# Fitting a minibinder to a response regulatory domain

The surface this binder covers is a stretch of helix and its neighbouring loops on a response regulatory domain-containing protein from Alphaproteobacteria. The binder is a small helical protein of 65 residues.

Target sequence: MAQYAPLKRQIVLVVEDEPILGMAALDMVETAGFEAVEATDATDAIRILEACPDIRTVFTDVDMPRGVDGLKLAALIRERWPPIHIIVTSGKPGMGLMKLPVDCVFFGKPYDEQRVVAEMHRMSRAC

Starting binder: PASAAGDTPIDEAHIMRLFELFGGDFNDVPEEVRTDPSISPAEAARRWLPRTLLDKRLKRKAAGQ

The two are predicted to dock like this:
Amino acid sequence: MAQYAPLKRQIVLVVEDEPILGMAALDMVETAGFEAVEATDATDAIRILEACPDIRTVFTDVDMPRGVDGLKLAALIRERWPPIHIIVTSGKPGMGLMKLPVDCVFFGKPYDEQRVVAEMHRMSRAC
Amino acid sequence: PASAAGDTPIDEAHIMRLFELFGGDFNDVPEEVRTDPSISPAEAARRWLPRTLLDKRLKRKAAGQ
């Protein structure tokens, strides 16, 4: 079994500007069996996406107060990298009722890590 | 707009949930932090979480092979 399978893990890009939430999200993603890459803002996220075509999922906080916000980032990703799966999270009231970019999945903060991981696994099989 | 807390009360709740999830207890926070009235419970949790998360990550990388 181990001798057969190359250890190719799908890569999840975590976009979060709060340092502790970012560390916790990286832990969640790695514990789930994915490789995690961190961006602290949308500009860094775009740079990483341009440099790493193997990224299959983006997990982004849309409550980032500076620069391009996470909703605009999600829309840009859907436009430029349509195969990438997008999970958005927010703690702001009413965000779950807003129109998200096409095929984005939403989790309100504080989110249940087990449910987020389950969604990442479903998305990884849908490719 | 001055306080990041104005835009982050939900982030603080999320940090407190993570503190509880990873088995945090305010008795485990260093006494100088725990007894300082200028340090909120969310800030105390923010100082506790990085070591725990780093230790988990290091153990995972060391044992994942």
């Amino acid at each position: 079994m181990a001798q057969y399978a190359p250890l190719k893990r799908q890569i999840v890009l975590v976009v979060e500007d709060e340092p502790i939430l970012g560390m916790a999200a990286l832990d969640m993603v790695e514990t789930a069996g994915f490789e995690a890459v961190e961006a602290t803002d949308a500009t860094d996220a775009i740079r990483i996406l341009e440099a790493c075509p193997d990224i299959r999922t983006v997990f982004t906080d849309v409550d980032m107060p500076r620069g391009v916000d996470g909703l605009k980032l999600a829309a840009l990703i859907r436009e430029r990298w349509p195969p990438i799966h997008i999970i958005v999270t927010s703690g702001k009231p009413g965000m779950g009722l807003m129109k998200l970019p096409v095929d984005c999945v939403f989790f309100g903060k504080p989110y249940d890590e087990q449910r987020v991981v389950a969604e990442m696994h479903r998305m990884s099989r849908a490719c | 707009p001055a306080s990041a807390a104005g835009d982050t009360p939900i982030d603080e709740a999320h940090i407190m949930r993570l503190f509880e999830l990873f088995g945090g207890d305010f008795n485990d926070v260093p006494e100088e932090v725990r007894t300082d009235p200028s340090i909120s419970p969310a800030e105390a949790a923010r100082r506790w979480l990085p070591r725990t998360l780093l230790d988990k990550r290091l153990k995972r990388k060391a044992a994942g092979q």

Every structure and effect on binding here is a prediction model's presumably reasonable guess, and none is measured. Each design makes replacements in the best binder so far, called the template. The first template is the starting binder, which the model cannot place on the target with confidence.

## Design 1: Leu54Lys

The Leu54Lys replacement seems to hurt predicted binding. It puts a positive charge in place of a hydrophobic side chain in the binder's third helix. Neither version docks convincingly, so there are no contacts to explain the decline, and the template stays.

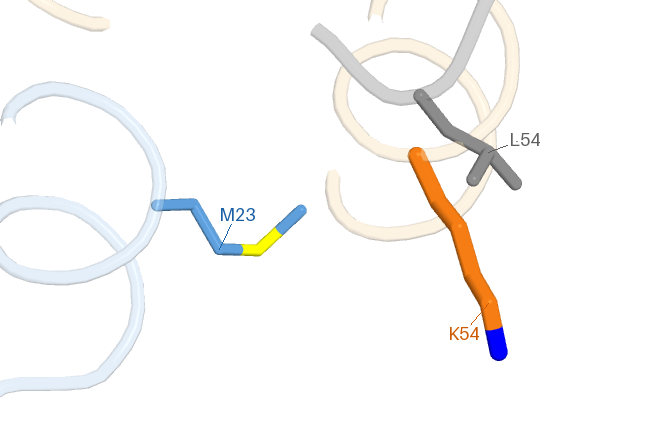
Leu54Lys near target Met23, with the old side chain gray, the new one orange and the target residue blue. Dashes in these pictures mark polar contacts in a single prediction; the discussion ignores those that don't recur across predictions.

## Design 2: Lys56Arg

Introduce Lys56Arg and what you get is a large improvement in predicted binding. The binder now takes up a definite position, with Arg56 on its third helix lying against target Asp27 in a salt bridge. Lysine carries the same charge, so the gain probably comes from the reach and hydrogen-bonding geometry of the guanidinium group, a natural match for a carboxylate. This design becomes the template.

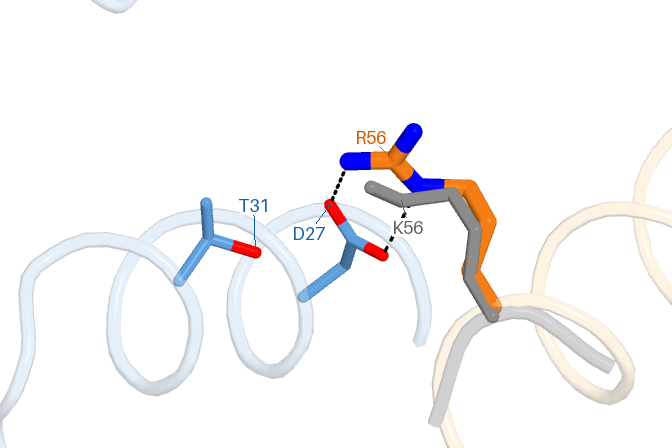
Lys56Arg with target Asp27 and Thr31.

## Design 3: Ile15His and Leu53Phe

With Ile15His and Leu53Phe, the binder is predicted to grip the target far worse. In the template, Ile15 on the first helix rests on target Ile20 and Leu21, while Leu53 on the third sits against target Met23, Ala24 and Asp27. The variant has no reliable placement. Histidine may be too polar or phenylalanine too bulky, but their effects cannot be separated, and both are dropped.

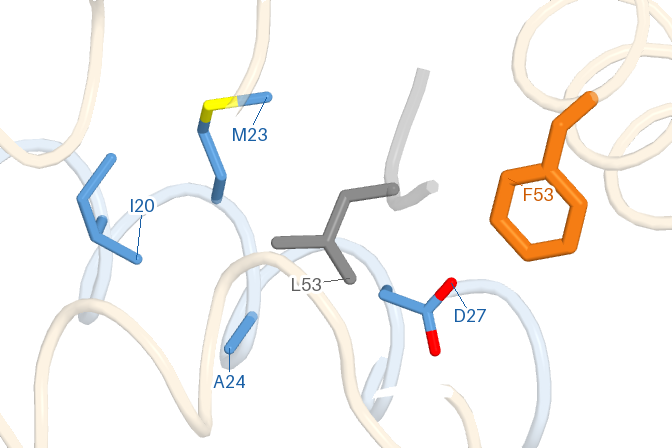
Leu53Phe, overlaid on the template's pose, with target Ile20, Met23, Ala24 and Asp27.

## Design 4: His14Arg

If the binder undergoes His14Arg, its complex is expected to form far less readily. His14, on the first helix, fits against target Leu21, Pro110 and Tyr111, and with arginine the docking becomes uncertain. A long, charged chain is presumably a poor substitute for a compact ring among these uncharged neighbours. His14 stays.

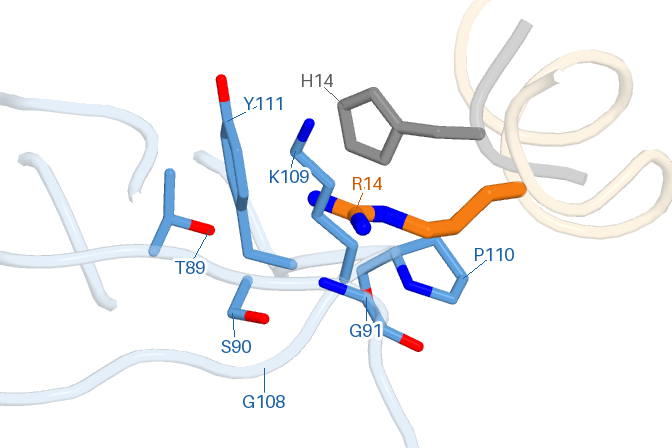
His14Arg, overlaid on the template's pose, with target residues including Lys109, Pro110 and Tyr111.

## Design 5: Arg46Lys

For Arg46Lys, the prediction reads as roughly affinity-neutral. From the binder's third helix, either side chain pairs with target Glu18 and leans on target Ile20. A positive tip on an aliphatic stem appears to be enough here, in contrast to position 56. The template keeps its arginine.

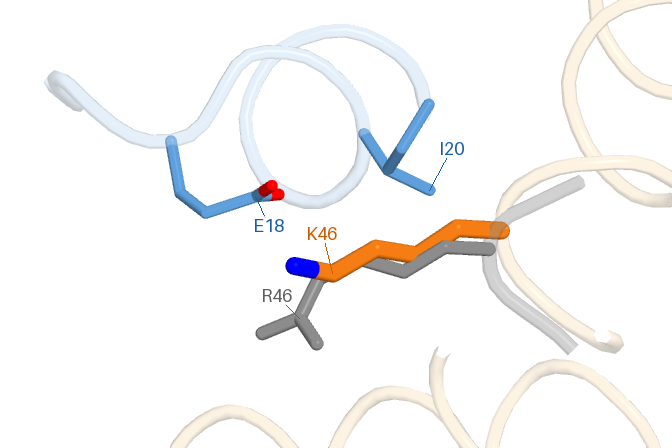
Arg46Lys with target Glu18 and Ile20.

## Design 6: Ile15Glu

By the model's reckoning, the Ile15Glu variant is a much weaker binder than the template. Isoleucine covers target Ile20 and Leu21, and glutamate leaves the binder without a credible binding mode. The likely cost is that of taking a carboxylate out of water and setting it against hydrocarbon. This time the loss belongs to position 15 alone, and isoleucine is retained.

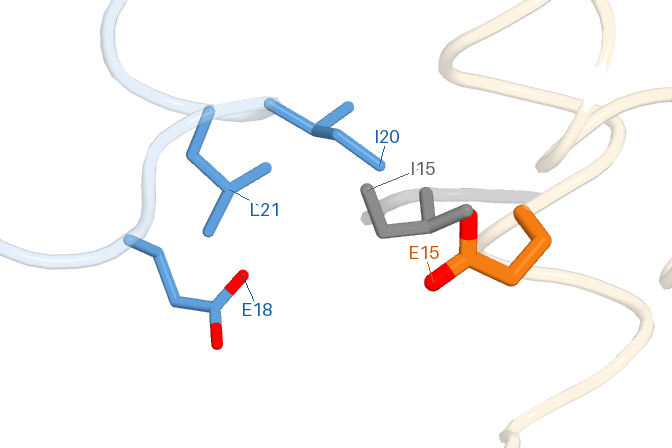
Ile15Glu with target Glu18, Ile20 and Leu21.

## Design 7: Ala2Arg and Ile10Ala

Together, Ala2Arg and Ile10Ala seem to help predicted binding. Position 2, in the binder's opening loop, makes no lasting contact before or after. On the first helix, Ile10 touches target Gly91 and Lys109, while alanine here keeps only Gly91.

Further along that helix, Ala13 now meets target Pro110, His14 hydrogen-bonds to the backbone of target Tyr111, and Arg17 forms a salt bridge with target Asp112. A smaller residue at position 10 may let the helix settle, though neither replacement is tested alone. Both enter the template.

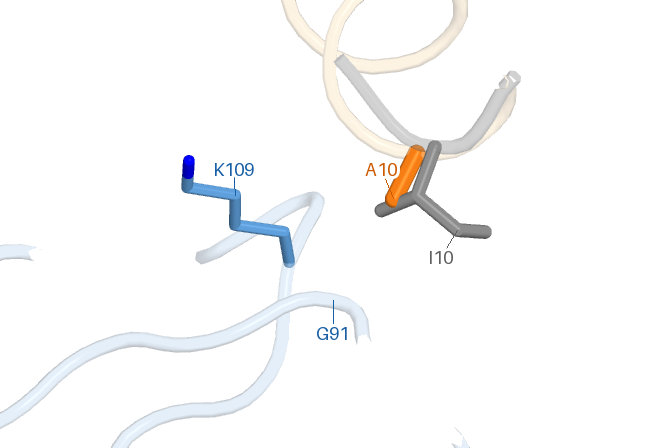
Ile10Ala with target Gly91 and Lys109.

## Design 8: Arg60Ser

Introduce Arg60Ser and the result is a steep decline in computed binding. Arg60, late in the third helix, lies against target Asp27 and Glu30 and forms salt bridges with them. Serine holds on to nothing, presumably because it has neither the length nor the charge to engage this acidic patch. Arg60 remains.

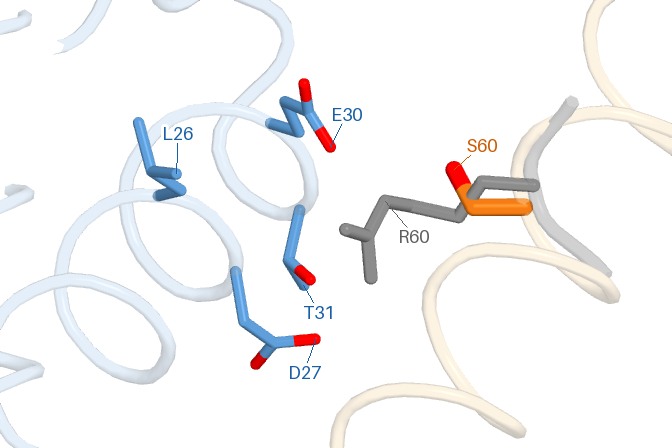
Arg60Ser with target Leu26, Asp27, Glu30 and Thr31.

## Design 9: Phe22Tyr

With Phe22Tyr, the modelled grip on the target is about the same. Phe22 on the first helix only grazes target Asp27, whereas tyrosine packs against it and adds a hydrogen bond. That bond may merely repay the cost of displacing water from the hydroxyl and carboxylate. The template is unchanged.

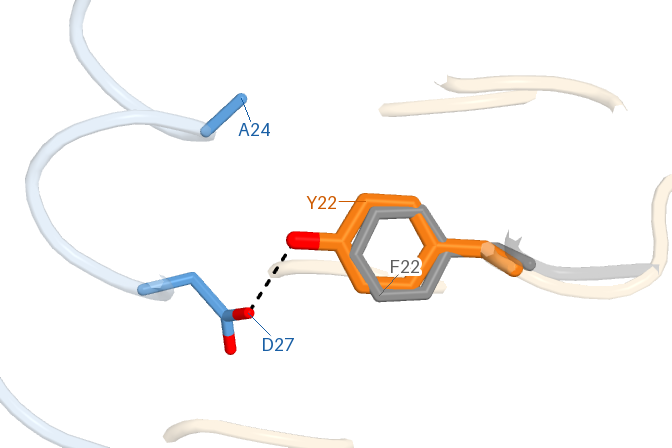
Phe22Tyr with target Ala24 and Asp27.

## Design 10: Leu54Glu

If the binder takes Leu54Glu, the complex is predicted to form about as readily. Leucine brushes target Met23, and glutamate makes no persistent contact. Elsewhere, binder Arg17 loses a salt bridge to target Glu113 at no evident cost. Position 54 looks peripheral in this pose, which leaves the earlier decline with lysine unexplained. Leucine stays.

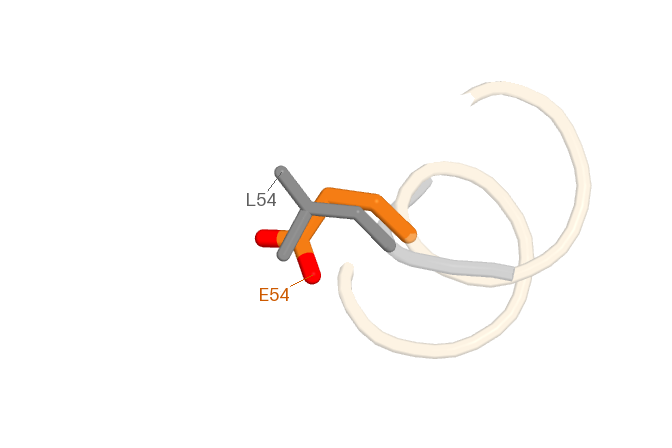
Leu54Glu, with no target residue near enough to be drawn.

## Design 11: Ala5Ile and Leu18Tyr

For Ala5Ile with Leu18Tyr, the computed effect is strongly affinity-reducing. Ala5 in the opening loop has only glancing contact with target Glu18, while Leu18 on the first helix sits on target Ala24. The variant cannot be docked with confidence. Crowding by the larger, more polar tyrosine is plausible, but the isoleucine could also contribute. Neither is kept.

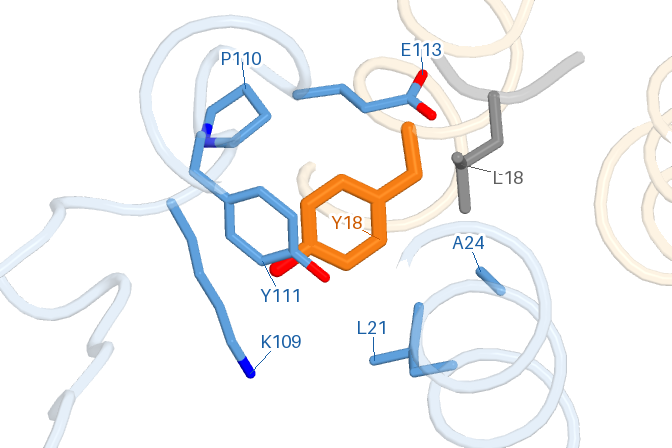
Leu18Tyr with target residues including Leu21, Ala24, Tyr111 and Glu113.

## Design 12: Asp7Leu

The model rates the Asp7Leu variant a stronger binder than the template. Asp7, in the opening loop, has no stable partner, whereas leucine packs against target Glu18. The benefit may come from that packing, from removing a negative charge near a glutamate, or from both. It comes even though binder His14 no longer packs against target Leu21, nor binder Ile15 against target Ile20. Leu7 joins the template.

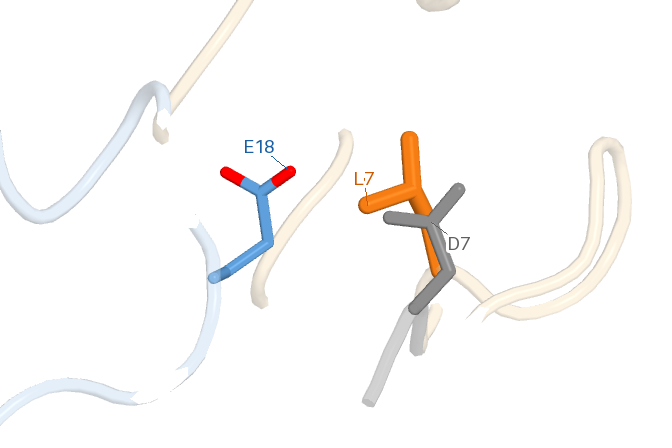
Asp7Leu with target Glu18.

## Design 13: Arg2Ala and Arg56Tyr

The Arg2Ala and Arg56Tyr pair seems to hurt predicted binding badly. Position 2 gives up only a faint touch on target Pro65, but position 56 loses its packing and salt bridge with target Asp27. Binder Arg57 pairs with that aspartate instead, while binder Leu53 comes off target Ala24 and binder Arg60 lets go of target Glu30. These losses along the third helix point to the tyrosine without isolating it. The template keeps both arginines.

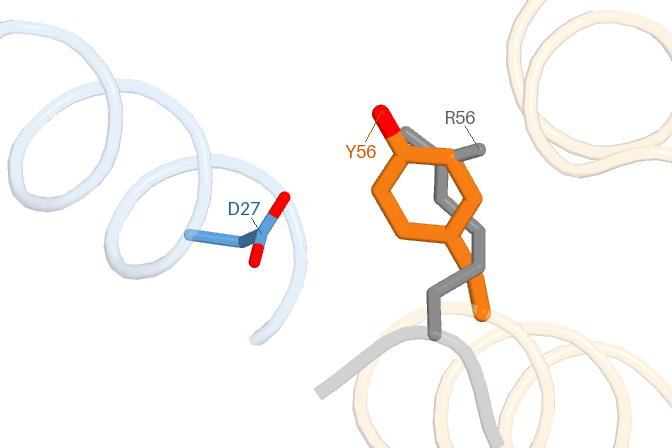
Arg56Tyr with target Asp27, the template overlaid on the variant's pose.

## Design 14: His14Glu

Introduce His14Glu and modelled binding falls sharply. Histidine lies against target Pro110 and Tyr111 and hydrogen-bonds to the latter's backbone, whereas glutamate rests on target Leu21. Binder Ala10, Ala13 and Arg17 also lose their respective contacts with target Lys109, Pro110 and Asp112. Since arginine also fares poorly here, the ring's shape and hydrogen bonding probably seat the first helix on this loop. His14 is retained.

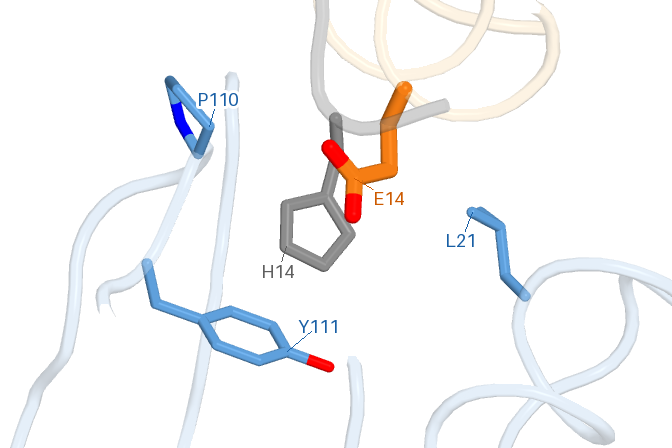
His14Glu with target Leu21, Pro110 and Tyr111.

## Design 15: Asp11Ser

With Asp11Ser, the binder is expected to hold the target about as well. Asp11 on the first helix touches target Leu21 and forms a salt bridge with target Lys109, but also sits near the like charge of target Asp61. Serine hydrogen-bonds to the lysine, so lost attraction and relieved repulsion may cancel. Binder Arg2 also gains a hydrogen bond to the backbone of target Asp63, and binder Arg46 adds packing against target Glu18. The template stays.

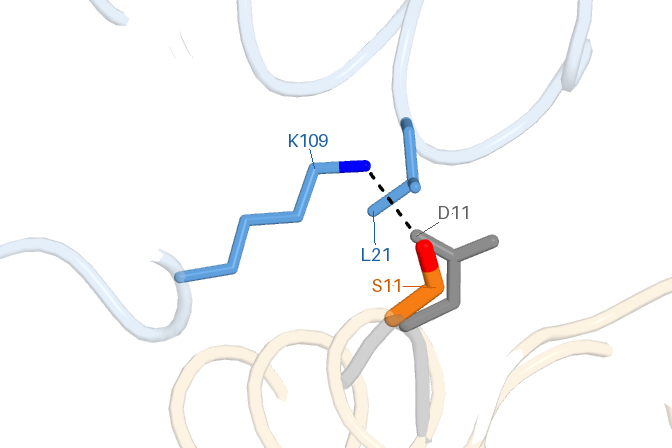
Asp11Ser with target Leu21 and Lys109.

## Design 16: Ala10Glu and Ile15Gln

If the binder undergoes Ala10Glu and Ile15Gln, the complex is predicted to form much less readily. In the template, Ala10 sits against target Gly91 and Lys109, and Ile15 now only skims target Leu21. With both first-helix positions polar, the model finds no dependable pose. Glutamate may be too large for its space, and glutamine may repeat the trouble with polarity at position 15, but the blame cannot be divided. Both are discarded.

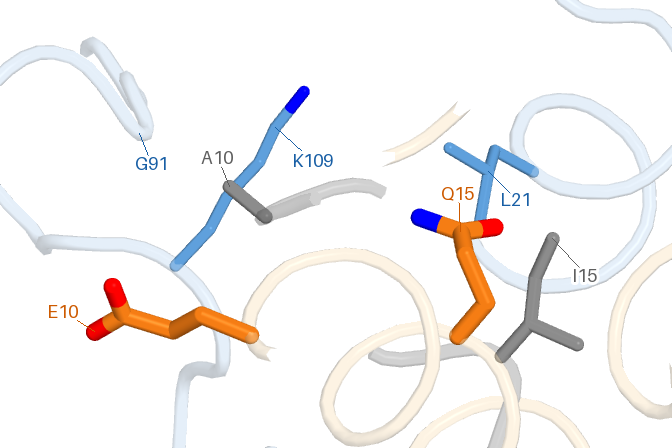
Ala10Glu and Ile15Gln, overlaid on the template's pose, with target Leu21, Gly91 and Lys109.

## Design 17: Leu7Lys and Leu49Phe

For Leu7Lys with Leu49Phe, the prediction is a large loss of affinity. Leu7 in the loop rests on target Glu18 and Leu49 in the third helix on target Ile20, and without them the binder's placement is uncertain. Lysine could in principle pair with the glutamate, which casts some suspicion on the rigid phenyl ring, but either replacement could be responsible. Both leucines stay.

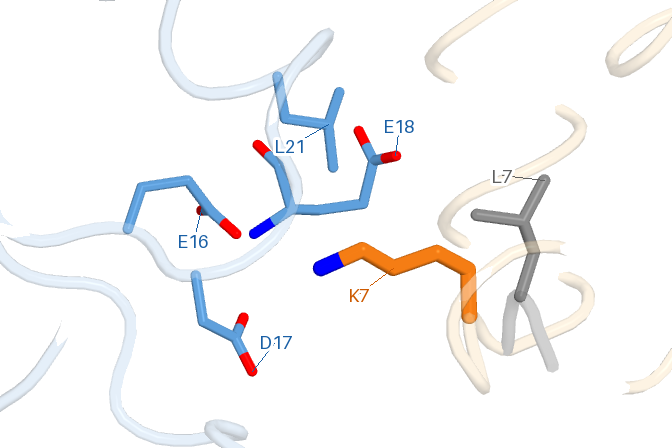
Leu7Lys, overlaid on the template's pose, with target Glu16, Asp17, Glu18 and Leu21.

## Design 18: Arg2Tyr

By the model's reckoning, the Arg2Tyr variant is about as good a binder as the template. Arginine just reaches target Pro65 from the opening loop, and tyrosine finds no regular partner. This tolerance suggests that position 2 contributes little, and that the accompanying replacements mattered more in designs 7 and 13. Arg2 stays.

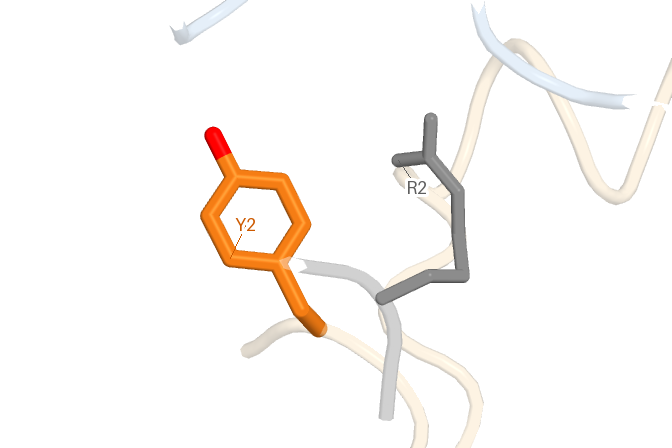
Arg2Tyr, the template overlaid on the variant's pose, with no target residue near enough to be drawn.

## What this target wants from a binder

The best overall is design 12, which carries Ala2Arg, Asp7Leu, Ile10Ala and Lys56Arg. It has a confidently modelled interface and is predicted to bind far better than the start.

Final binder: PRSAAGLTPADEAHIMRLFELFGGDFNDVPEEVRTDPSISPAEAARRWLPRTLLDRRLKRKAAGQ

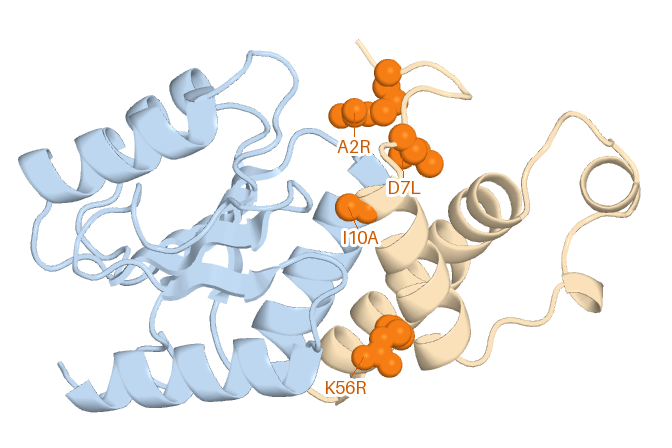
The whole final complex, with the target pale blue, the binder pale orange and the side chains that differ from the start as orange spheres.

At the target's acidic patch, Asp27 and Glu30, the predictions favor arginine at binder positions 56 and 60. Lysine at 56 and serine at 60 each fall far short, whereas either arginine or lysine at 46 serves target Glu18.

Over target Ile20, Leu21, Met23 and Ala24, they favor aliphatic side chains, supplied by binder Ile15, Leu18, Leu49, Pro50 and Leu53. Every design with a polar residue at 15 or an aromatic ring at 18, 49 or 53 fares much worse, although only Ile15Glu is tested alone.

Along the target loop from Lys109 to Asp112, they favor histidine at binder position 14, supported by Ala13, Arg17 and probably a small residue at 10. Nearby, leucine is preferred to aspartate at binder position 7. Positions 2, 11 and 22 allow some variation, and 54 accepts glutamate.

The predictions therefore favor a binder that keeps its aliphatic centre, with histidine on one flank and arginines on the other, and that avoids charged replacements at 14 and 15 and added bulk in the middle.